# Mutating an antibody Fv against a winged helix-turn-helix protein

A methionine in one loop of the target sits at the center of this binding site, surrounded by nonpolar antibody side chains. The target is an ArnR1-like winged helix-turn-helix domain-containing protein from Bacteroidota, possibly a single domain of it. All structures and binding changes described here are computational predictions rather than experimental observations.

Target sequence: MATLNRILVLNTLIKHETLTLTDIGKEENLGMIPNKQHLQFILEELGESGYIQKLNGAMVSTYTITDKGIAEGERLKEV

Starting Fv: VH: QVELVQSGAEVKKPGESLKISCKGSGYTSTTPWVGWVRQAPGKGLEWMGIINLGEGDTRYSPSFQGQVTISADKSISTAYLQWSSLKASDTAMYYCATFDVLTDALLYWGQGTLVTVSS VL: DIALTQPASVSGSPGQSITISCTGTSSDIGGYDYVSWYQQHPGKAPKLMIYDVSKRPSGVSNRFSGSKSGNTASLTISGLQAEDEADYYCSSIDSSSETLVFGGGTKLTVL

Modelled complex:
Amino acid sequence: MATLNRILVLNTLIKHETLTLTDIGKEENLGMIPNKQHLQFILEELGESGYIQKLNGAMVSTYTITDKGIAEGERLKEV
Amino acid sequence: QVELVQSGAEVKKPGESLKISCKGSGYTSTTPWVGWVRQAPGKGLEWMGIINLGEGDTRYSPSFQGQVTISADKSISTAYLQWSSLKASDTAMYYCATFDVLTDALLYWGQGTLVTVSS
Amino acid sequence: DIALTQPASVSGSPGQSITISCTGTSSDIGGYDYVSWYQQHPGKAPKLMIYDVSKRPSGVSNRFSGSKSGNTASLTISGLQAEDEADYYCSSIDSSSETLVFGGGTKLTVL
Repeated sequence: MATLNRILVLNTLIKHETLTLTDIGKEENLGMIPNKQHLQFILEELGESGYIQKLNGAMVSTYTITDKGIAEGERLKEV
Repeated sequence: QVELVQSGAEVKKPGESLKISCKGSGYTSTTPWVGWVRQAPGKGLEWMGIINLGEGDTRYSPSFQGQVTISADKSISTAYLQWSSLKASDTAMYYCATFDVLTDALLYWGQGTLVTVSS
Repeated sequence: DIALTQPASVSGSPGQSITISCTGTSSDIGGYDYVSWYQQHPGKAPKLMIYDVSKRPSGVSNRFSGSKSGNTASLTISGLQAEDEADYYCSSIDSSSETLVFGGGTKLTVL
């Protein structure tokens, strides 16, 4: 049973590069059906860390991976 | 639970200006999106436009671009809809509603403001 | 501009199921999964019944269901009750303008 966490969300955006909040939450993308409020919280924390970026002015919340996020994803594989 | 309270009904004459308000409470986001929907008497819902209360980003339906001004005052969690010169065809019910980022839909609605424009 | 097409009226008897259609284009219903449905009783604000094509907000009866195929979305109400008599509007997000669009509305009569 998959548990929603930062690594799962980060890897989803590494794979797809740019997705909306709703698309990140789809089972075909995330591998589970998340609590959407918890997913939004994780996305905001990842954004504050610089691993992803929320696109300005988009009414439908949209997120894209950064180079820092790709590097963090590689770092986490070493553990 | 978000609550939207709109300003009271208005009776105006053609050519007059008007600004109506939508005050929100209970927002879980610091940057909520508030939209405006028009409903002429006996007619359907029409999308007018939307504003982000945090950043002020505003989008208009093509049919309403240049016809109205959508604005906000973040300090009192209030969105506004205004006309510089009302027409009789502006007679309608006007709703505000939150565009909810979790549902991508208009989840919470105000009670509506009836605007009547007549000679 | 972009309009979603709904039948002007539908009717059904208590206990029956009815379906309301909503036809758009590949730039809205066909291209995105942001279909929503609103119920409006006379004199009241609309209420969100379905979002993301088929999902129900908390507090909405499972008698209400949504689906889509191609450019057409559908709202199905099973076990029809007198209080279901209302106007129903579909809505989507149009990719070309990045704005909401509404259908023309459907009056449901419960006979």

Numbering runs sequentially along each chain, and antibody residues are labeled heavy or light. Initially, heavy W33, I50 and F99 surround the methionine, target M59, while light D33 and D52 form salt bridges with target K26 and K36. Each variant is made from, and compared with, the baseline: the best design so far.

## 1. Heavy L102N

Heavy L102N, in CDR-H3, is predicted to be harmful. The leucine lies against target helix residues K36, Q37 and Q40, and its backbone hydrogen-bonds to K36. The variant has no reliable pose, but the smaller, polar asparagine probably covers this surface less well.

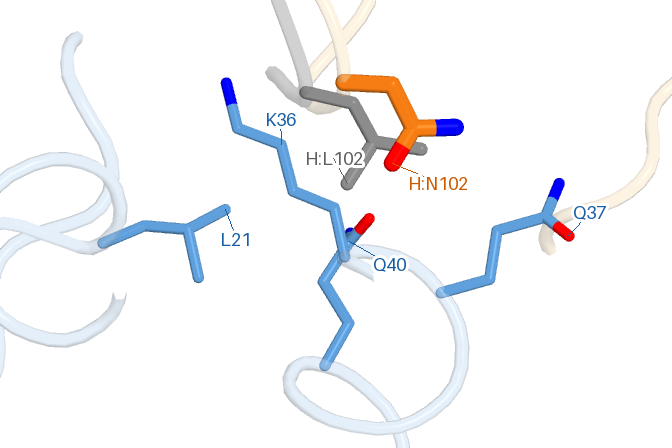
Heavy L102N is shown with the old side chain in gray, the new one in orange, and target L21, K36, Q37 and Q40 in blue. Here and below, any dashes link polar atoms that lie close in one sampled model; the text follows the consensus of the predictions, so the two can differ.

## 2. Heavy I50M/D104M and light Y34I

Combining heavy I50M/D104M with light Y34I is predicted to destabilize the complex. In the baseline, heavy I50 touches target M59, heavy D104 hydrogen-bonds to target T22, and light Y34 to target T20. The new side chains cannot make those bonds, a plausible cost, although the pose is uncertain and no mutation is isolated.

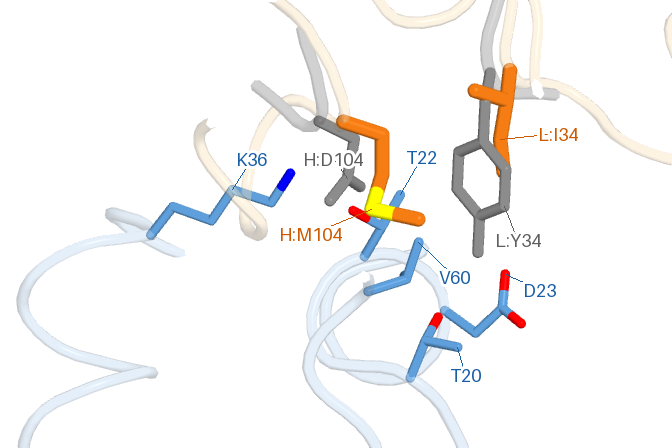
Light Y34I and heavy D104M are overlaid on the baseline pose near target T20, T22, D23, K36 and V60.

## 3. Heavy V101G

Heavy V101G is predicted to be deleterious. This CDR-H3 valine only grazes target L21, Q40 and S61, so lost packing explains little. Glycine may loosen the loop, though no dependable pose supports that inference.

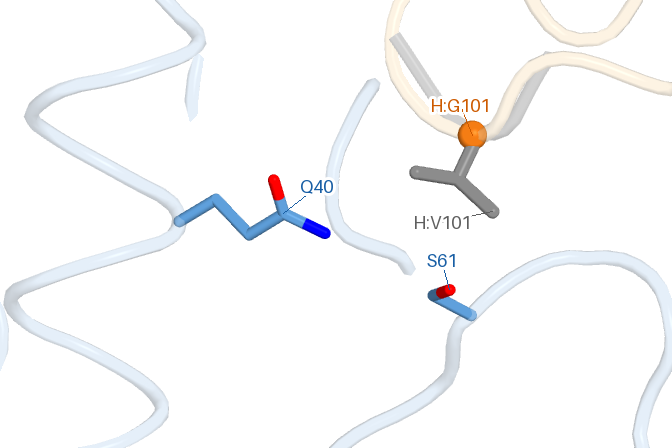
Heavy V101G is overlaid on the baseline pose beside target Q40 and S61.

## 4. Heavy F99M

The CDR-H3 mutation heavy F99M is predicted to be harmful. Phenylalanine rests on target M59 and V60, whereas the variant cannot be placed with confidence. Methionine is also hydrophobic, which suggests that the ring's broad, rigid shape matters.

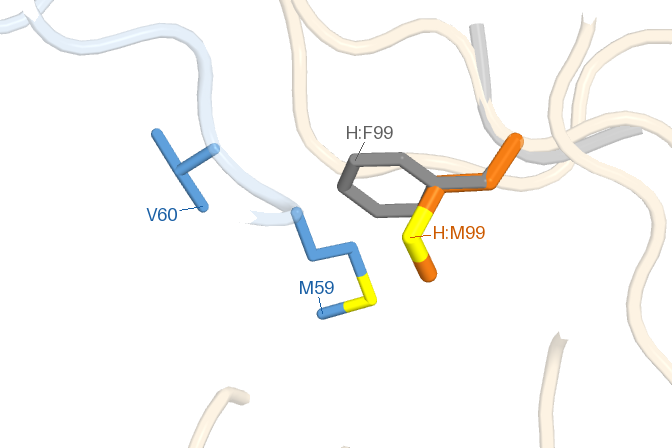
Heavy F99M is superimposed on the baseline pose at target M59 and V60.

## 5. Light E98G

Light E98G, in CDR-L3, is predicted to be neutral. The glutamate has no persistent target contact to lose, and glycine only brushes target M59. The starting design remains the baseline.

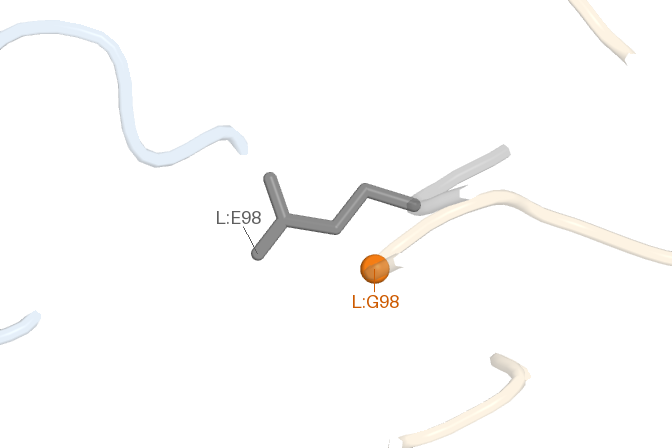
Light E98G is shown with no target residue close enough to draw.

## 6. Heavy I50Y/F99V/V101R

Together, heavy I50Y/F99V/V101R are predicted to be deleterious. Of two side chains touching target M59, one grows and the other shrinks, while a long, charged arginine replaces the valine near target Q40. The fit around the methionine may suffer, but without a trustworthy pose the cause is unresolved.

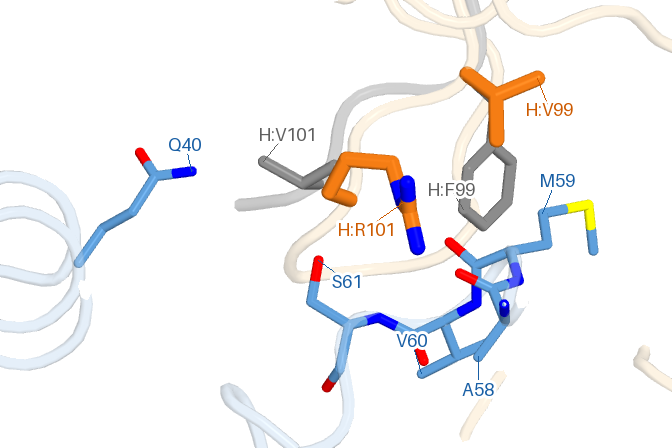
Heavy F99V/V101R is overlaid on the baseline pose near target Q40 and A58 through S61.

## 7. Heavy V101Q

Heavy V101Q is predicted to stabilize the complex. Where valine hardly reaches the target, glutamine hydrogen-bonds to target K54 and S61 and to the backbone of A58 and M59. Its longer side chain ends in an amide that both donates and accepts hydrogen bonds, which likely suits these polar groups. The mutation joins the baseline.

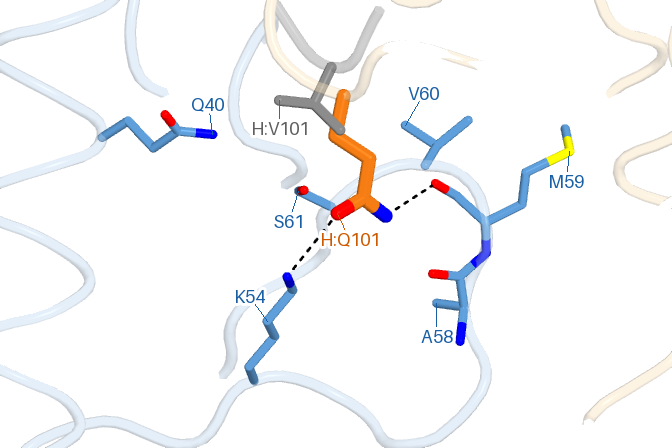
Heavy V101Q is shown among target Q40, K54 and A58 through S61.

## 8. Light D94I

Light D94I is predicted to be beneficial. Neither residue makes a lasting target contact, so direct interactions do not explain the gain. An effect on the shape or charge of CDR-L3 is possible. The isoleucine is carried forward.

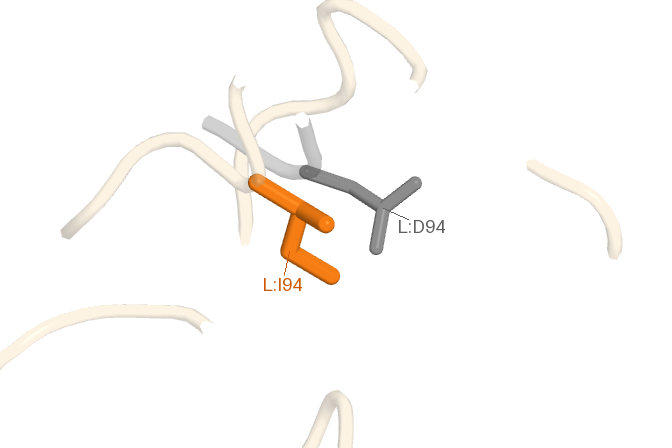
Light D94I is shown with no target residue within drawing range.

## 9. Heavy Q101F and light D52S/E98I

Heavy Q101F with light D52S/E98I is predicted to be strongly deleterious. The variant removes the heavy Q101 amide and the light D52 charge that pairs with target K36. It also replaces light E98, which in the current baseline hydrogen-bonds to the backbone of target M59 and V60. No reliable pose emerges, but losing these polar groups together is a likely cause.

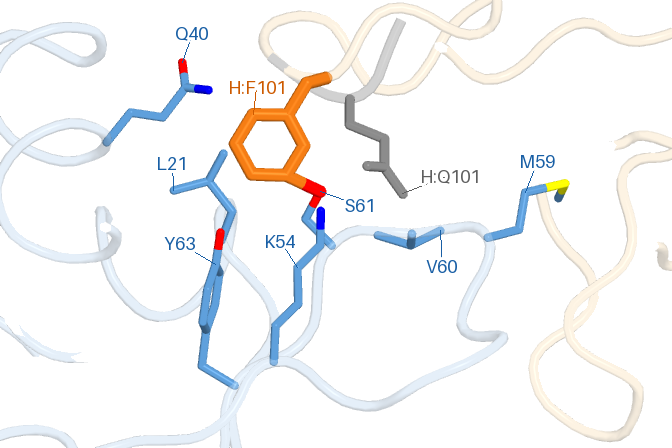
Heavy Q101F is shown with target neighbors including Q40, K54, M59 and Y63.

## 10. Light D33F

Light D33F, in CDR-L1, is predicted to be very harmful. The salt bridge to target K26 disappears, and phenylalanine finds no steady partner. Light Y32 gains packing against target D23, but heavy W33, Q101 and L102 lose contacts, suggesting that the charge pair helps position the whole Fv.

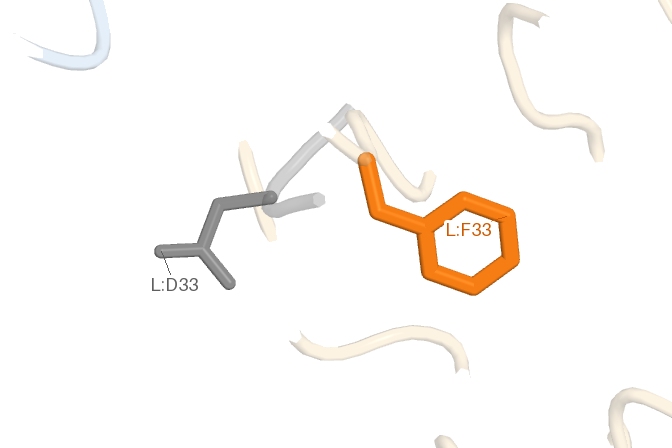
Light D33F is shown with the baseline laid onto the new pose and no target residue near enough to draw.

## 11. Light D52Y

The CDR-L2 mutation light D52Y is predicted to destabilize the complex greatly. Tyrosine trades the salt bridge with target K36 for packing against target L21. Other contacts form, but heavy R59, Q101 and L102 lose hydrogen bonds. Added aromatic surface apparently cannot replace a charge matched to the lysine.

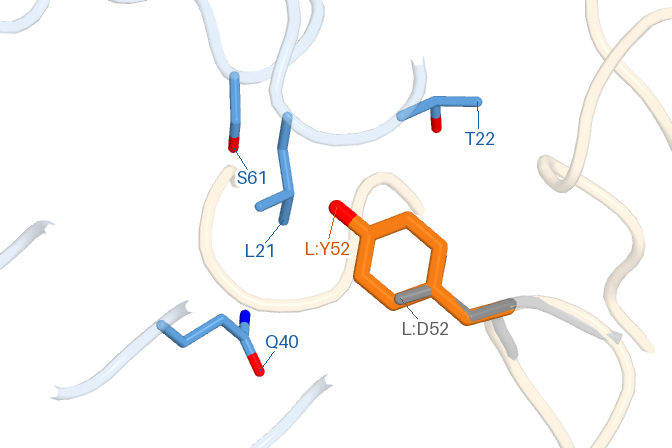
Light D52Y is shown near target L21, T22, Q40 and S61, with the baseline laid onto the new pose.

## 12. Heavy L102V

Heavy L102V is predicted to be highly deleterious. The backbone hydrogen bond to target K36 survives, but packing against target K36, Q37 and Q40 is lost. Valine is nonpolar but shorter than leucine, so this result and that of heavy L102N suggest a need for both reach and nonpolar surface.

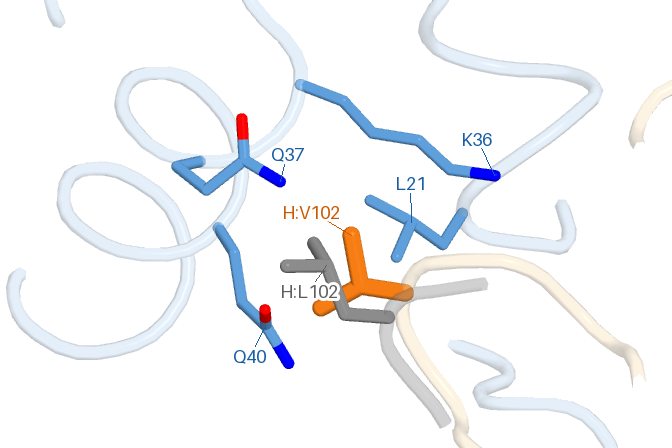
Heavy L102V is shown beside target L21, K36, Q37 and Q40.

## 13. Heavy D57N and light I93F/S95L

Heavy D57N with light I93F/S95L is predicted to be helpful. In CDR-L3, light F93 covers target M59 and V60, where isoleucine reaches only M59, and light L95 meets target T20, where serine has no steady contact. In CDR-H2, heavy N57 touches target G57 more lightly than aspartate does.

Elsewhere, heavy Q101 and D104 gain packing on the target loop, while heavy Q101 loses its bond to target K54 and light E98 loses contact with target A58 and V60. Broader nonpolar coverage may outweigh those losses, though no single mutation can be credited. All three enter the baseline.

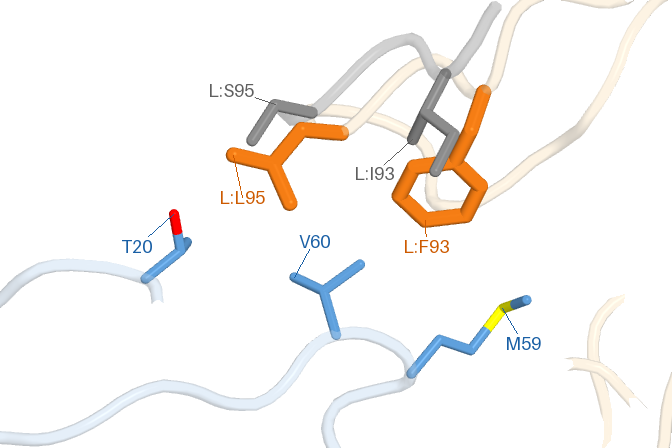
Light I93F/S95L is shown with target T20, M59 and V60.

## 14. Heavy F99N

Heavy F99N is predicted to destabilize the complex severely. A small amide replaces the ring lying on target M59 and V60, and the resulting pose is uncertain. As with methionine at this position, the likely deficit is a broad hydrophobic face.

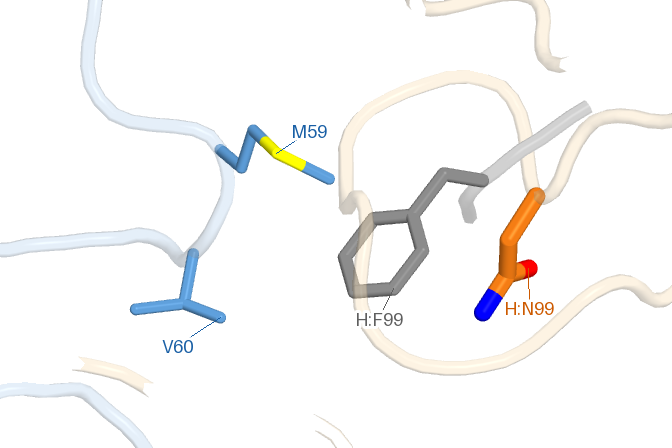
Heavy F99N is overlaid on the baseline pose at target M59 and V60.

## 15. Heavy Q101M/L102E/D104H

The triple mutation heavy Q101M/L102E/D104H is predicted to be very harmful. Heavy M101 contacts target M59 and V60 but lacks glutamine's hydrogen bonds to the loop backbone, and heavy E102 only skims the helix. Heavy H104 still touches target V60 but loses the aspartate's hydrogen bond to target T22 and salt bridge to K36. Light D52 loses its bridge to that lysine too. The individual costs cannot be separated.

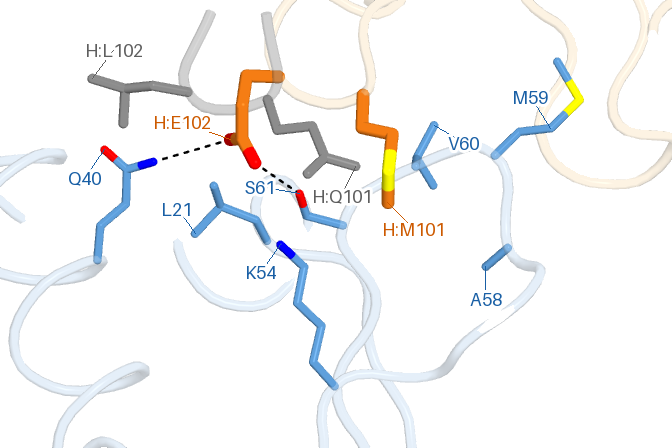
Heavy Q101M/L102E is shown near target L21, Q40, K54 and A58 through S61.

## 16. Light D33E

Light D33E is predicted to be deleterious. Glutamate keeps the charge yet loses the salt bridge to target K26. Light Y34 gains contact with target D23, while heavy W33 and L102 lose packing. Taken with light D33F, this suggests that the position depends on aspartate's length as well as its charge.

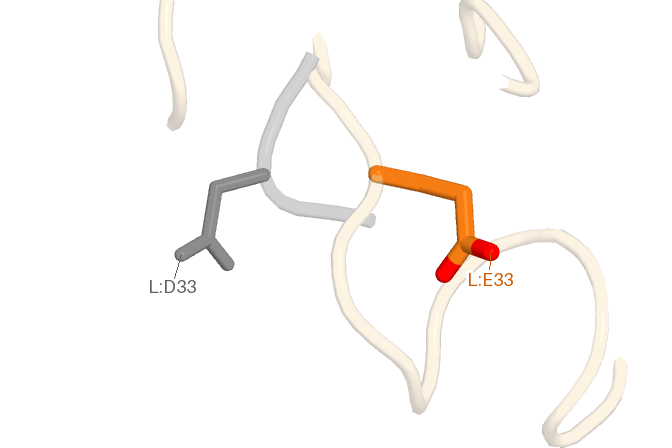
Light D33E is shown with the baseline laid onto the new pose and no target residue within drawing range.

## The final design

The best design is variant 13, which carries heavy D57N/V101Q and light I93F/D94I/S95L. It is predicted to bind far better than the starting Fv, and its interface is modelled with confidence.

Final Fv: VH: QVELVQSGAEVKKPGESLKISCKGSGYTSTTPWVGWVRQAPGKGLEWMGIINLGEGNTRYSPSFQGQVTISADKSISTAYLQWSSLKASDTAMYYCATFDQLTDALLYWGQGTLVTVSS VL: DIALTQPASVSGSPGQSITISCTGTSSDIGGYDYVSWYQQHPGKAPKLMIYDVSKRPSGVSNRFSGSKSGNTASLTISGLQAEDEADYYCSSFILSSETLVFGGGTKLTVL

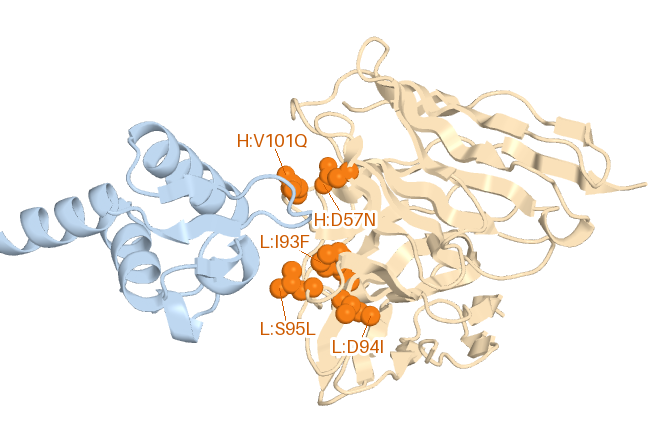
The final complex is shown with the target in pale blue, the Fv in pale orange, and side chains that differ from the start as orange spheres.

## What this target wants from a binder

The predictions favor a hydrophobic enclosure for target M59 and V60, with aromatic rings at heavy W33, heavy F99 and light F93, supported by heavy I50. The backbone of the same target loop takes polar partners, notably glutamine at heavy 101, along with heavy R59 and light E98.

Around this core, the favored design places leucine at heavy 102 against the target helix and aspartates at light 33 and 52 opposite target K26 and K36. Light Y34 and heavy D104 hydrogen-bond to target T20 and T22, and light L95 adds packing, although these positions are changed only in combinations. Isoleucine is preferred to aspartate at light 94 despite making no steady contact.

The predictions argue against removing the ring at heavy 99, placing glycine at heavy 101, making heavy 102 shorter or polar, and exchanging either lysine-facing light-chain aspartate for an aromatic residue. Even a conservative change in length is disfavored at light 33 and heavy 102.